Target, a response regulator transcription factor from Actinomycetes (possibly a single domain of it): MRAVTRGKRADPGILEQLAPREREVLAAIGRGYDNAEIGERLFISPATARTYVGRLLTKLEARDRARLIVIAHASGLLDAEAPFPGE

Starting nanobody: QVQLVESGGGLVQAGDSLRLSCAASGRKIILLALGWFRQAPGKERERVASIQVIDDSTDYADSVKGRFTISRDNAKRTLYLQMNTLKPEDTAVYYCAAASGSFKIYWGQGTQVTVSS

Predicted complex (target, then binder):
Amino acid sequence: MRAVTRGKRADPGILEQLAPREREVLAAIGRGYDNAEIGERLFISPATARTYVGRLLTKLEARDRARLIVIAHASGLLDAEAPFPGE
Amino acid sequence: QVQLVESGGGLVQAGDSLRLSCAASGRKIILLALGWFRQAPGKERERVASIQVIDDSTDYADSVKGRFTISRDNAKRTLYLQMNTLKPEDTAVYYCAAASGSFKIYWGQGTQVTVSS
Repeated sequence: MRAVTRGKRADPGILEQLAPREREVLAAIGRGYDNAEIGERLFISPATARTYVGRLLTKLEARDRARLIVIAHASGLLDAEAPFPGE
Repeated sequence: QVQLVESGGGLVQAGDSLRLSCAASGRKIILLALGWFRQAPGKERERVASIQVIDDSTDYADSVKGRFTISRDNAKRTLYLQMNTLKPEDTAVYYCAAASGSFKIYWGQGTQVTVSS
């Protein structure tokens, strides 16, 4: 497995295709949380977390969770506490 | 730093209703979710109900669906749990919780609910 050497954020526009909840889940994935941990952190069931992860894999054409982690970091999502509506 | 304080617990009989309140105070921070959890003696803490800040969608444990309702009042910074048709199995310490934008979870001190048969 080769290390990805990209330290700079590639394309923040990839996040625009995601619903706000999908961005929240992607941020959690980028923090290294598995489905049970995502459920704990967002107060949802692990089954619901799995559903969101599946949607992210499809929308972002990611082959696996490791790719989602890479995308979360490359997109700049983890550089901010993502504000959500109502702030 | 956010402080959560629950109130409204007590001793009731099976079939009764209770309304729990959870008041938030301290620093305003970005929140993702609010919820009620409970822990009975000898058991692990379990999620009872949650509400997602982004869209107010709610979720309930199967054991409380149709009997419990979570709601919130943002102006008062207060989270509620309406508990109807209480059963002895609902006996537990109930905790209010908030999940922040950084995924940190803030917990209240808990309020005891005891349902006698």

The site on the target spans helical residues, including P20, R21, E24, A27, A28, R31, R41, L42 and E81, and loop residues, including Y33, F43, I44 and P83 through E87. Both chains are numbered sequentially, without an antibody numbering scheme. All structures here are computed, and the effects on binding are estimates that no experiment has tested. Each mutant is made from and compared with the best design so far, initially the starting nanobody.

The first mutant carries A99→R and F103→L in CDR3. A99 rests on target F43, while F103 lies against target A27, A28, R31, Y33, R41 and L42 and makes a backbone hydrogen bond to R41. The pair is a large predicted loss for binding and is dropped. No reliable pose emerges, so neither crowding by arginine nor a gap left by leucine can be singled out.

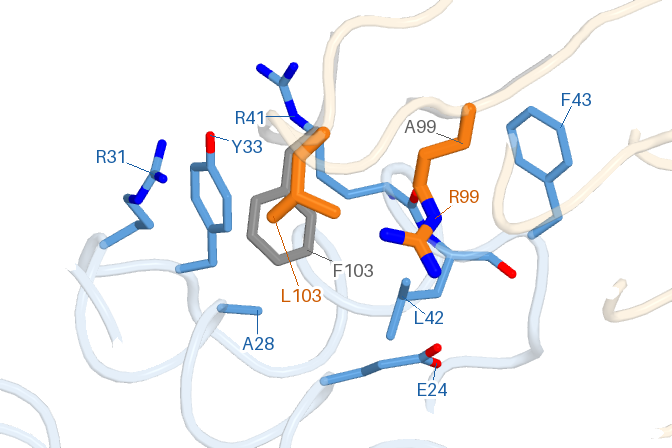
F103→L and A99→R laid onto the earlier pose near target Y33, R41 and F43, with old side chains gray, new ones orange and target residues blue. Dashes in these pictures mark polar contacts in a single prediction; the text goes by what most predictions agree on, which may be fewer bonds.

Next come I54→V in CDR2 and K104→R in CDR3. I54 touches target P20, and K104 only grazes target R41. With these substitutions, the binder is predicted to bind better, and both are kept. V54 meets P20 and R21, binder A33 reaches target L42, and R104 has no stable partner. The smaller valine may let CDR2 settle closer, though its effect is not isolated.

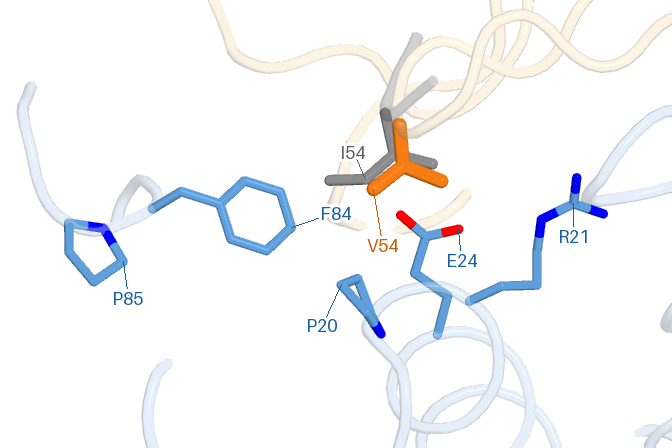
I54→V beside target P20, R21 and E24.

S57→T in CDR2 is paired with F103→R. S57 hydrogen-bonds to target R21, and F103 fills the pocket between target A28, Y33 and L42. Under this pair, predicted affinity moves sharply downward, and the mutant is set aside. Its pose is uncertain, but a positive charge is plausibly a poor match for a largely nonpolar pocket edged by target R31 and R41.

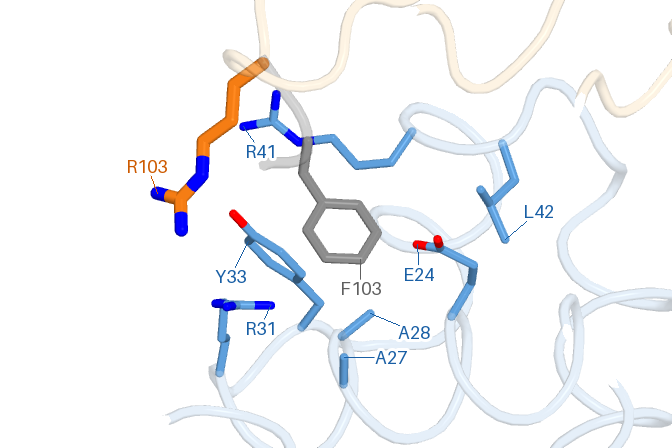
F103→R among target A28, R31, Y33 and R41.

S57→A and A99→T replace the serine bonded to target R21 and the alanine on target F43. The combination is a predicted gain for binding and becomes the best design so far. A57 hardly reaches R21, while T99 packs against target R41 and hydrogen-bonds to its backbone. Threonine may supply a hydroxyl at little cost in bulk, and the serine's bond appears dispensable.

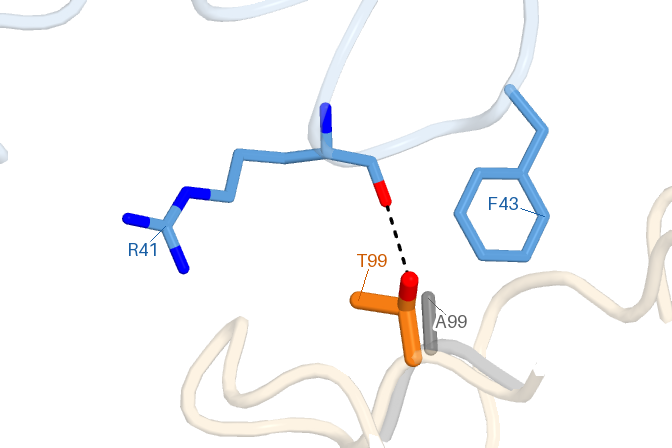
A99→T next to target R41 and F43.

Another mutant combines Q52→R in CDR2 with S102→N in CDR3. Binder Q52 lies against target R21 and hydrogen-bonds to the backbone of target L42, while S102 brushes target R31. Here the binder ends up binding much worse in the prediction, and neither substitution stays. N102 remains peripheral. R52 trades the L42 bond for one to target Y52 and brings its positive charge close to R21, a likely source of repulsion.

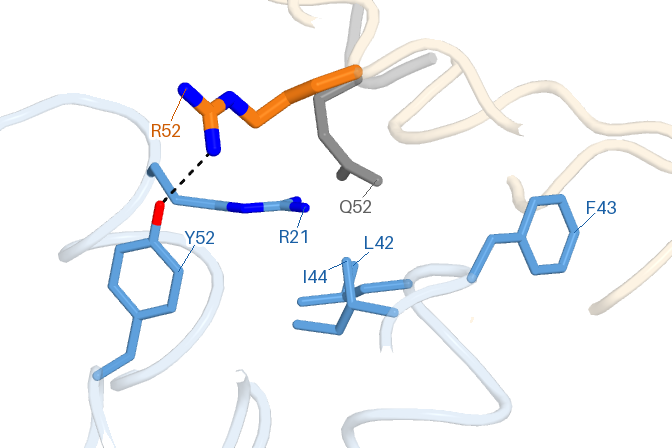
Q52→R near target R21, L42 and Y52.

V54→I comes with F103→Y. In the current model, V54 touches target P20, R21 and E24, and F103 occupies its pocket. Modeled affinity falls steeply, so the pair is discarded. I54 retains only P20. Y103 hydrogen-bonds to the backbone of target E24 but loses target A27 and L42, suggesting that the hydroxyl displaces the ring, although either substitution could contribute.

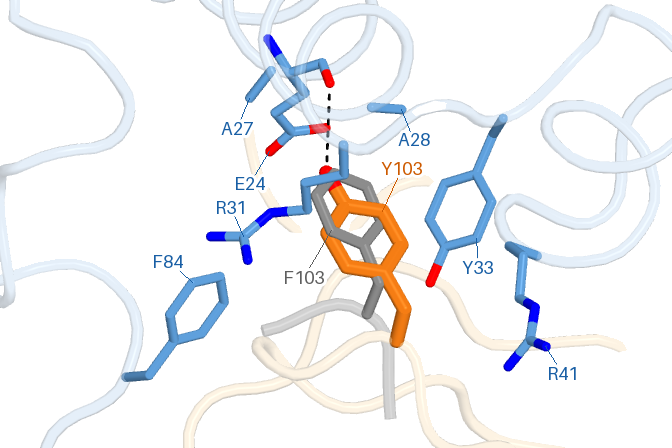
F103→Y with target E24, A27, A28 and Y33.

G35→I, at the end of CDR1, is tried with F103→W. G35 barely reaches target F43, and F103 sits among target A27, A28, Y33 and L42. Together they are a major computed loss for binding and are not retained. The complex has no dependable pose. Both add bulk, so crowding at either position is possible.

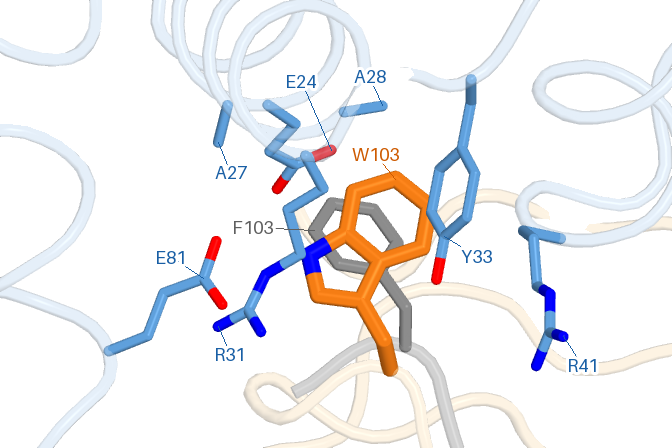
F103→W laid onto the earlier pose, near target A27, A28, R31 and Y33.

I30→R is a single substitution in CDR1. I30 touches target P83 and F84 in the starting model but has no steady partner in the best design so far. With arginine, the binder is expected to bind better, and the substitution is carried forward. R30 forms salt bridges with target E24 and E81 and packs against F84. Its length and charge probably let it use acidic groups that isoleucine cannot.

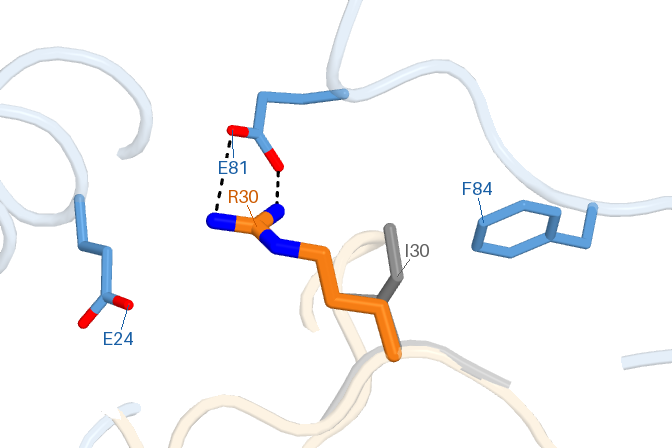
I30→R with target E24, E81 and F84.

T99→Y and I105→V both alter CDR3. T99 bonds to the backbone of target R41, and I105 lies across target R41 and F43. Under these substitutions, predicted affinity drops a long way, and both are left behind. No trustworthy pose is found. Tyrosine removes the short hydroxyl side chain and may not fit, while valine may cover less of F43.

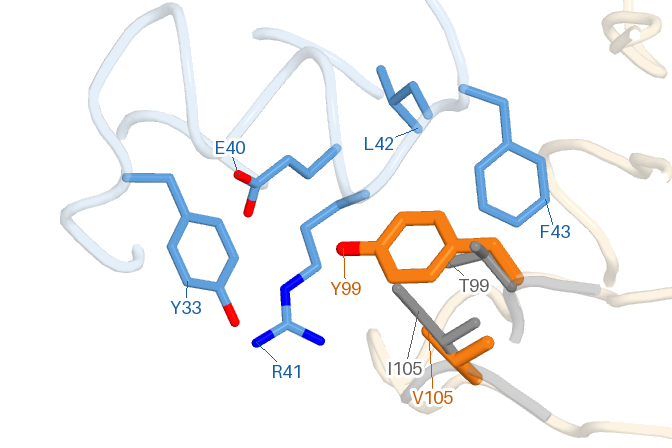
T99→Y and I105→V around target R41, L42 and F43.

F103→S, on its own, removes the ring that contacts target A27, A28, R31, Y33, R41 and L42. It is a severe predicted loss for binding, and phenylalanine stays. S103 keeps only the backbone bond to R41. Binder T99 picks up target F43, but binder V54 loses target R21, as does binder D55, which forms a salt bridge to it in the best design so far. The ring thus seems to anchor the binder, with effects reaching CDR2.

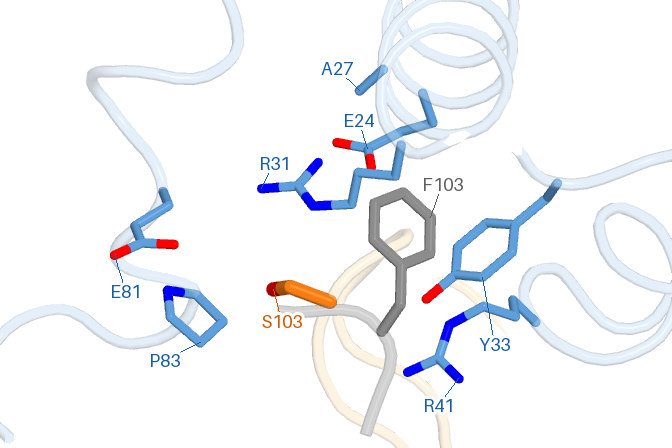
F103→S facing target A27, R31, Y33 and R41.

L34→I changes a CDR1 residue that scarcely touches target F43. The binder is predicted to bind about as well as before, and the substitution is not adopted. I34 is equally marginal, which probably explains the tolerance. Elsewhere, binder Q52 gains a hydrogen bond to target R21 as D55 loses its salt bridge.

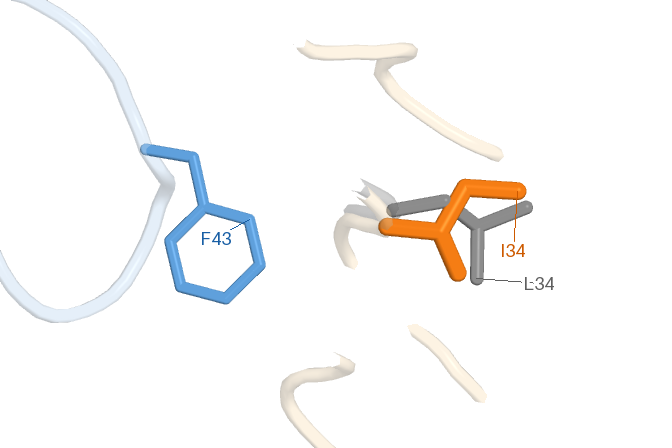
L34→I near target F43.

V54→I and T99→A restore two starting residues. V54 contacts target P20, R21 and E24, and T99 holds the backbone of target R41. Computed affinity moves downward, so valine and threonine remain. I54 loses E24, A99 exchanges R41 for target F43, and the salt bridge from binder D55 disappears. This supports V54 and T99 as a pair without dividing the credit.

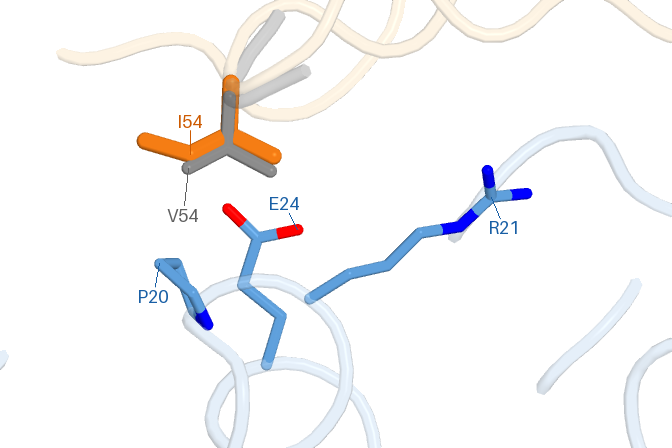
V54→I against target P20, R21 and E24.

L34→I returns alongside S50→A in CDR2. L34 is at the fringe of target F43, while S50 packs against that residue and hydrogen-bonds to its backbone. The pair is binding-neutral in the prediction and is not taken up. I34 stays marginal, and A50 keeps the packing without the bond. Since L34→I alone is also predicted to be neutral, the serine hydroxyl seems to add little.

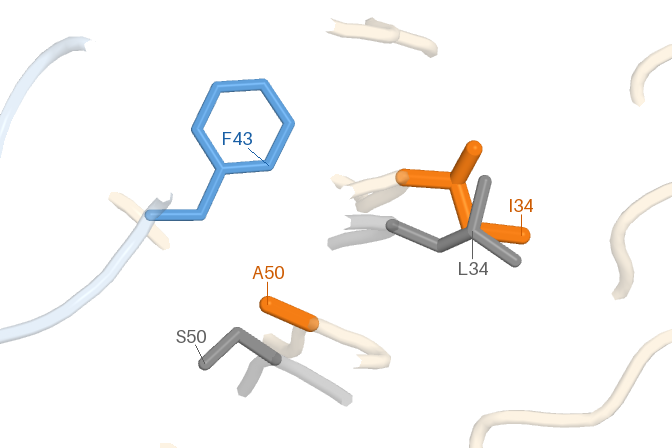
S50→A and L34→I beside target F43.

R30→S is combined with Q52→R. R30 bridges target E24 and E81, and Q52 bonds to the backbone of target L42. The binder ends up with far weaker predicted binding, and the mutant is rejected. S30 keeps only target F84, while R52 again bonds to target Y52 and sits close to target R21. Binder V54 and D55 lose contacts too. Removing favorable charge pairs while adding a repulsive one probably accounts for the decline.

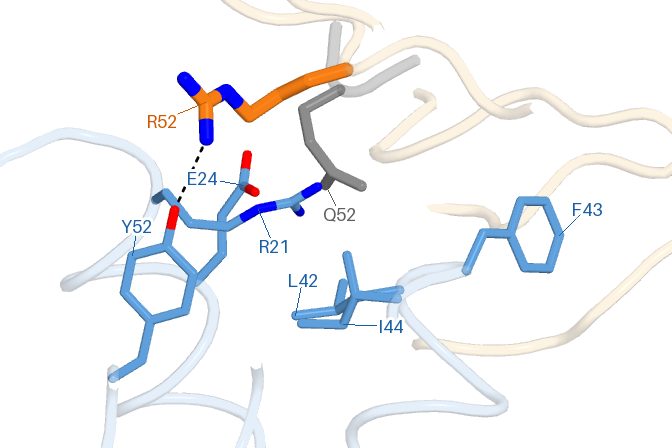
Q52→R with target R21, L42 and Y52.

T99→A and S100→R change CDR3 neighbors that hydrogen-bond to the backbone of target R41 and to target E87, respectively. Under this pair, expected affinity declines sharply, and neither is kept. R100 makes a salt bridge with E87, but A99 touches only target F43. Binder A33 loses target L42, and V54 loses target R21 and E24. A salt bridge at the target's very end, which may be mobile, apparently cannot offset poorer seating in the center.

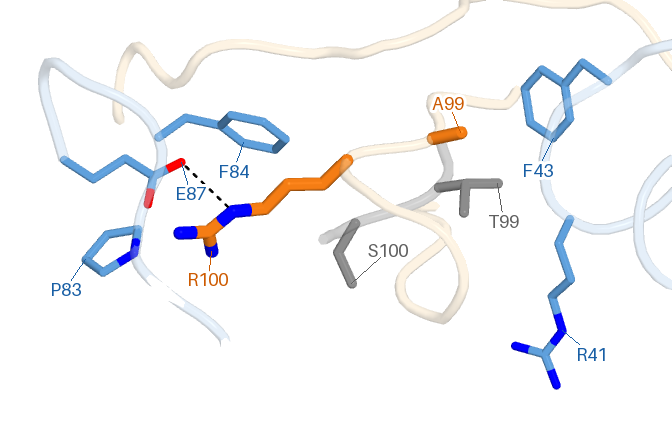
T99→A and S100→R near target R41, F43 and E87.

L32→K in CDR1 accompanies V54→Y. L32 packs against target E24 and L42, and V54 against target P20, R21 and E24. The pair is a large modeled loss for binding and is discarded. K32 gains a salt bridge to E24 and a backbone bond to R21, and binder Q52 also bonds to R21. However, binder K32 and A33 no longer touch L42, Y54 meets only P20, and the D55 salt bridge breaks. The new polar contacts seem not to repay the lost packing.

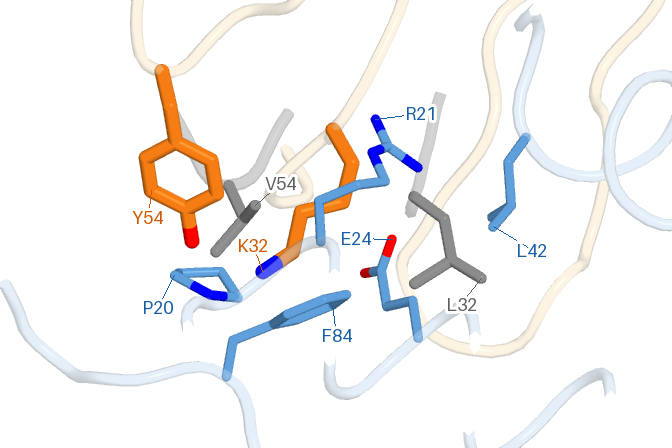
L32→K and V54→Y around target P20, R21, E24 and L42.

L32→M is paired with D55→G in CDR2. L32 covers target E24 and L42, and D55 forms a salt bridge with target R21. The binder is predicted to bind worse, so both are dropped. M32 preserves leucine's contacts, but G55 has no steady partner, and binder V54 slips off R21 and E24. The lost charge and a more flexible loop are the likelier causes, though methionine is not tested alone.

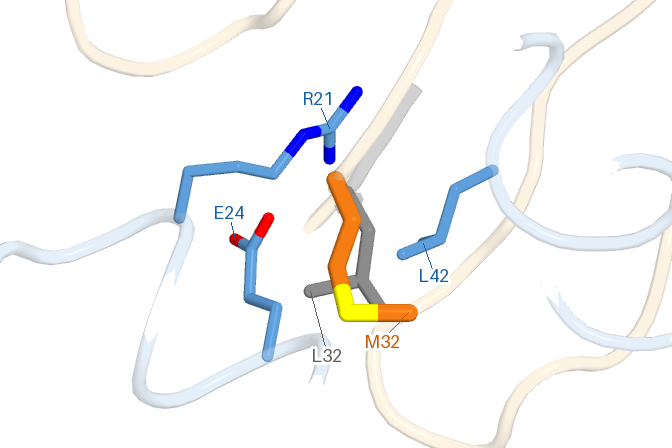
L32→M beside target R21, E24 and L42.

The best design overall carries I30→R, I54→V, S57→A, A99→T and K104→R. It has a confidently modeled interface and is predicted to bind far better than the starting nanobody.

Final sequence: QVQLVESGGGLVQAGDSLRLSCAASGRKIRLLALGWFRQAPGKERERVASIQVVDDATDYADSVKGRFTISRDNAKRTLYLQMNTLKPEDTAVYYCAATSGSFRIYWGQGTQVTVSS

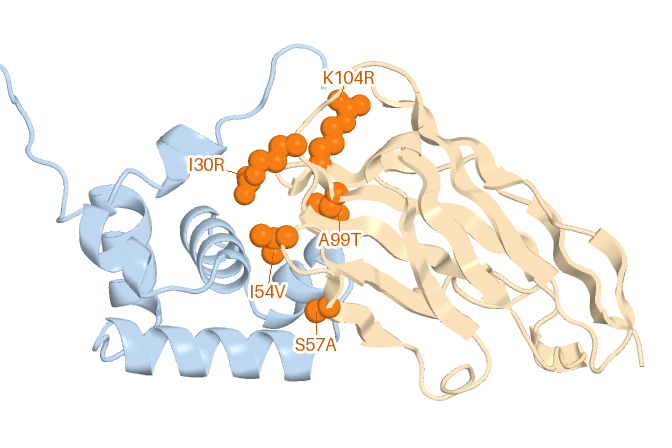
The final complex, with the target pale blue, the binder pale orange and side chains that differ from the start as orange spheres.

Against this target, the predictions favor phenylalanine at binder position 103, filling the pocket formed by target A27, A28, R31, Y33, R41 and L42. Every mutant that replaces it fares much worse, although only serine is tested alone. Target F43 is surrounded by binder A33, F37, R47, S50, A97 and I105, with alanine tolerated at 50. Nearby, the models prefer a small hydroxyl-bearing threonine at 99 for the backbone of target R41, and nonpolar packing from position 32 onto target L42.

Around these contacts, the predictions favor matched charges: arginine at binder position 30 for target E24 and E81, and aspartate at 55 for target R21, with neutral glutamine at 52 and compact valine at 54. They argue against a positive charge at 52, bulky residues at 54 or 99, and new salt bridges or hydrogen bonds that come at the expense of central packing.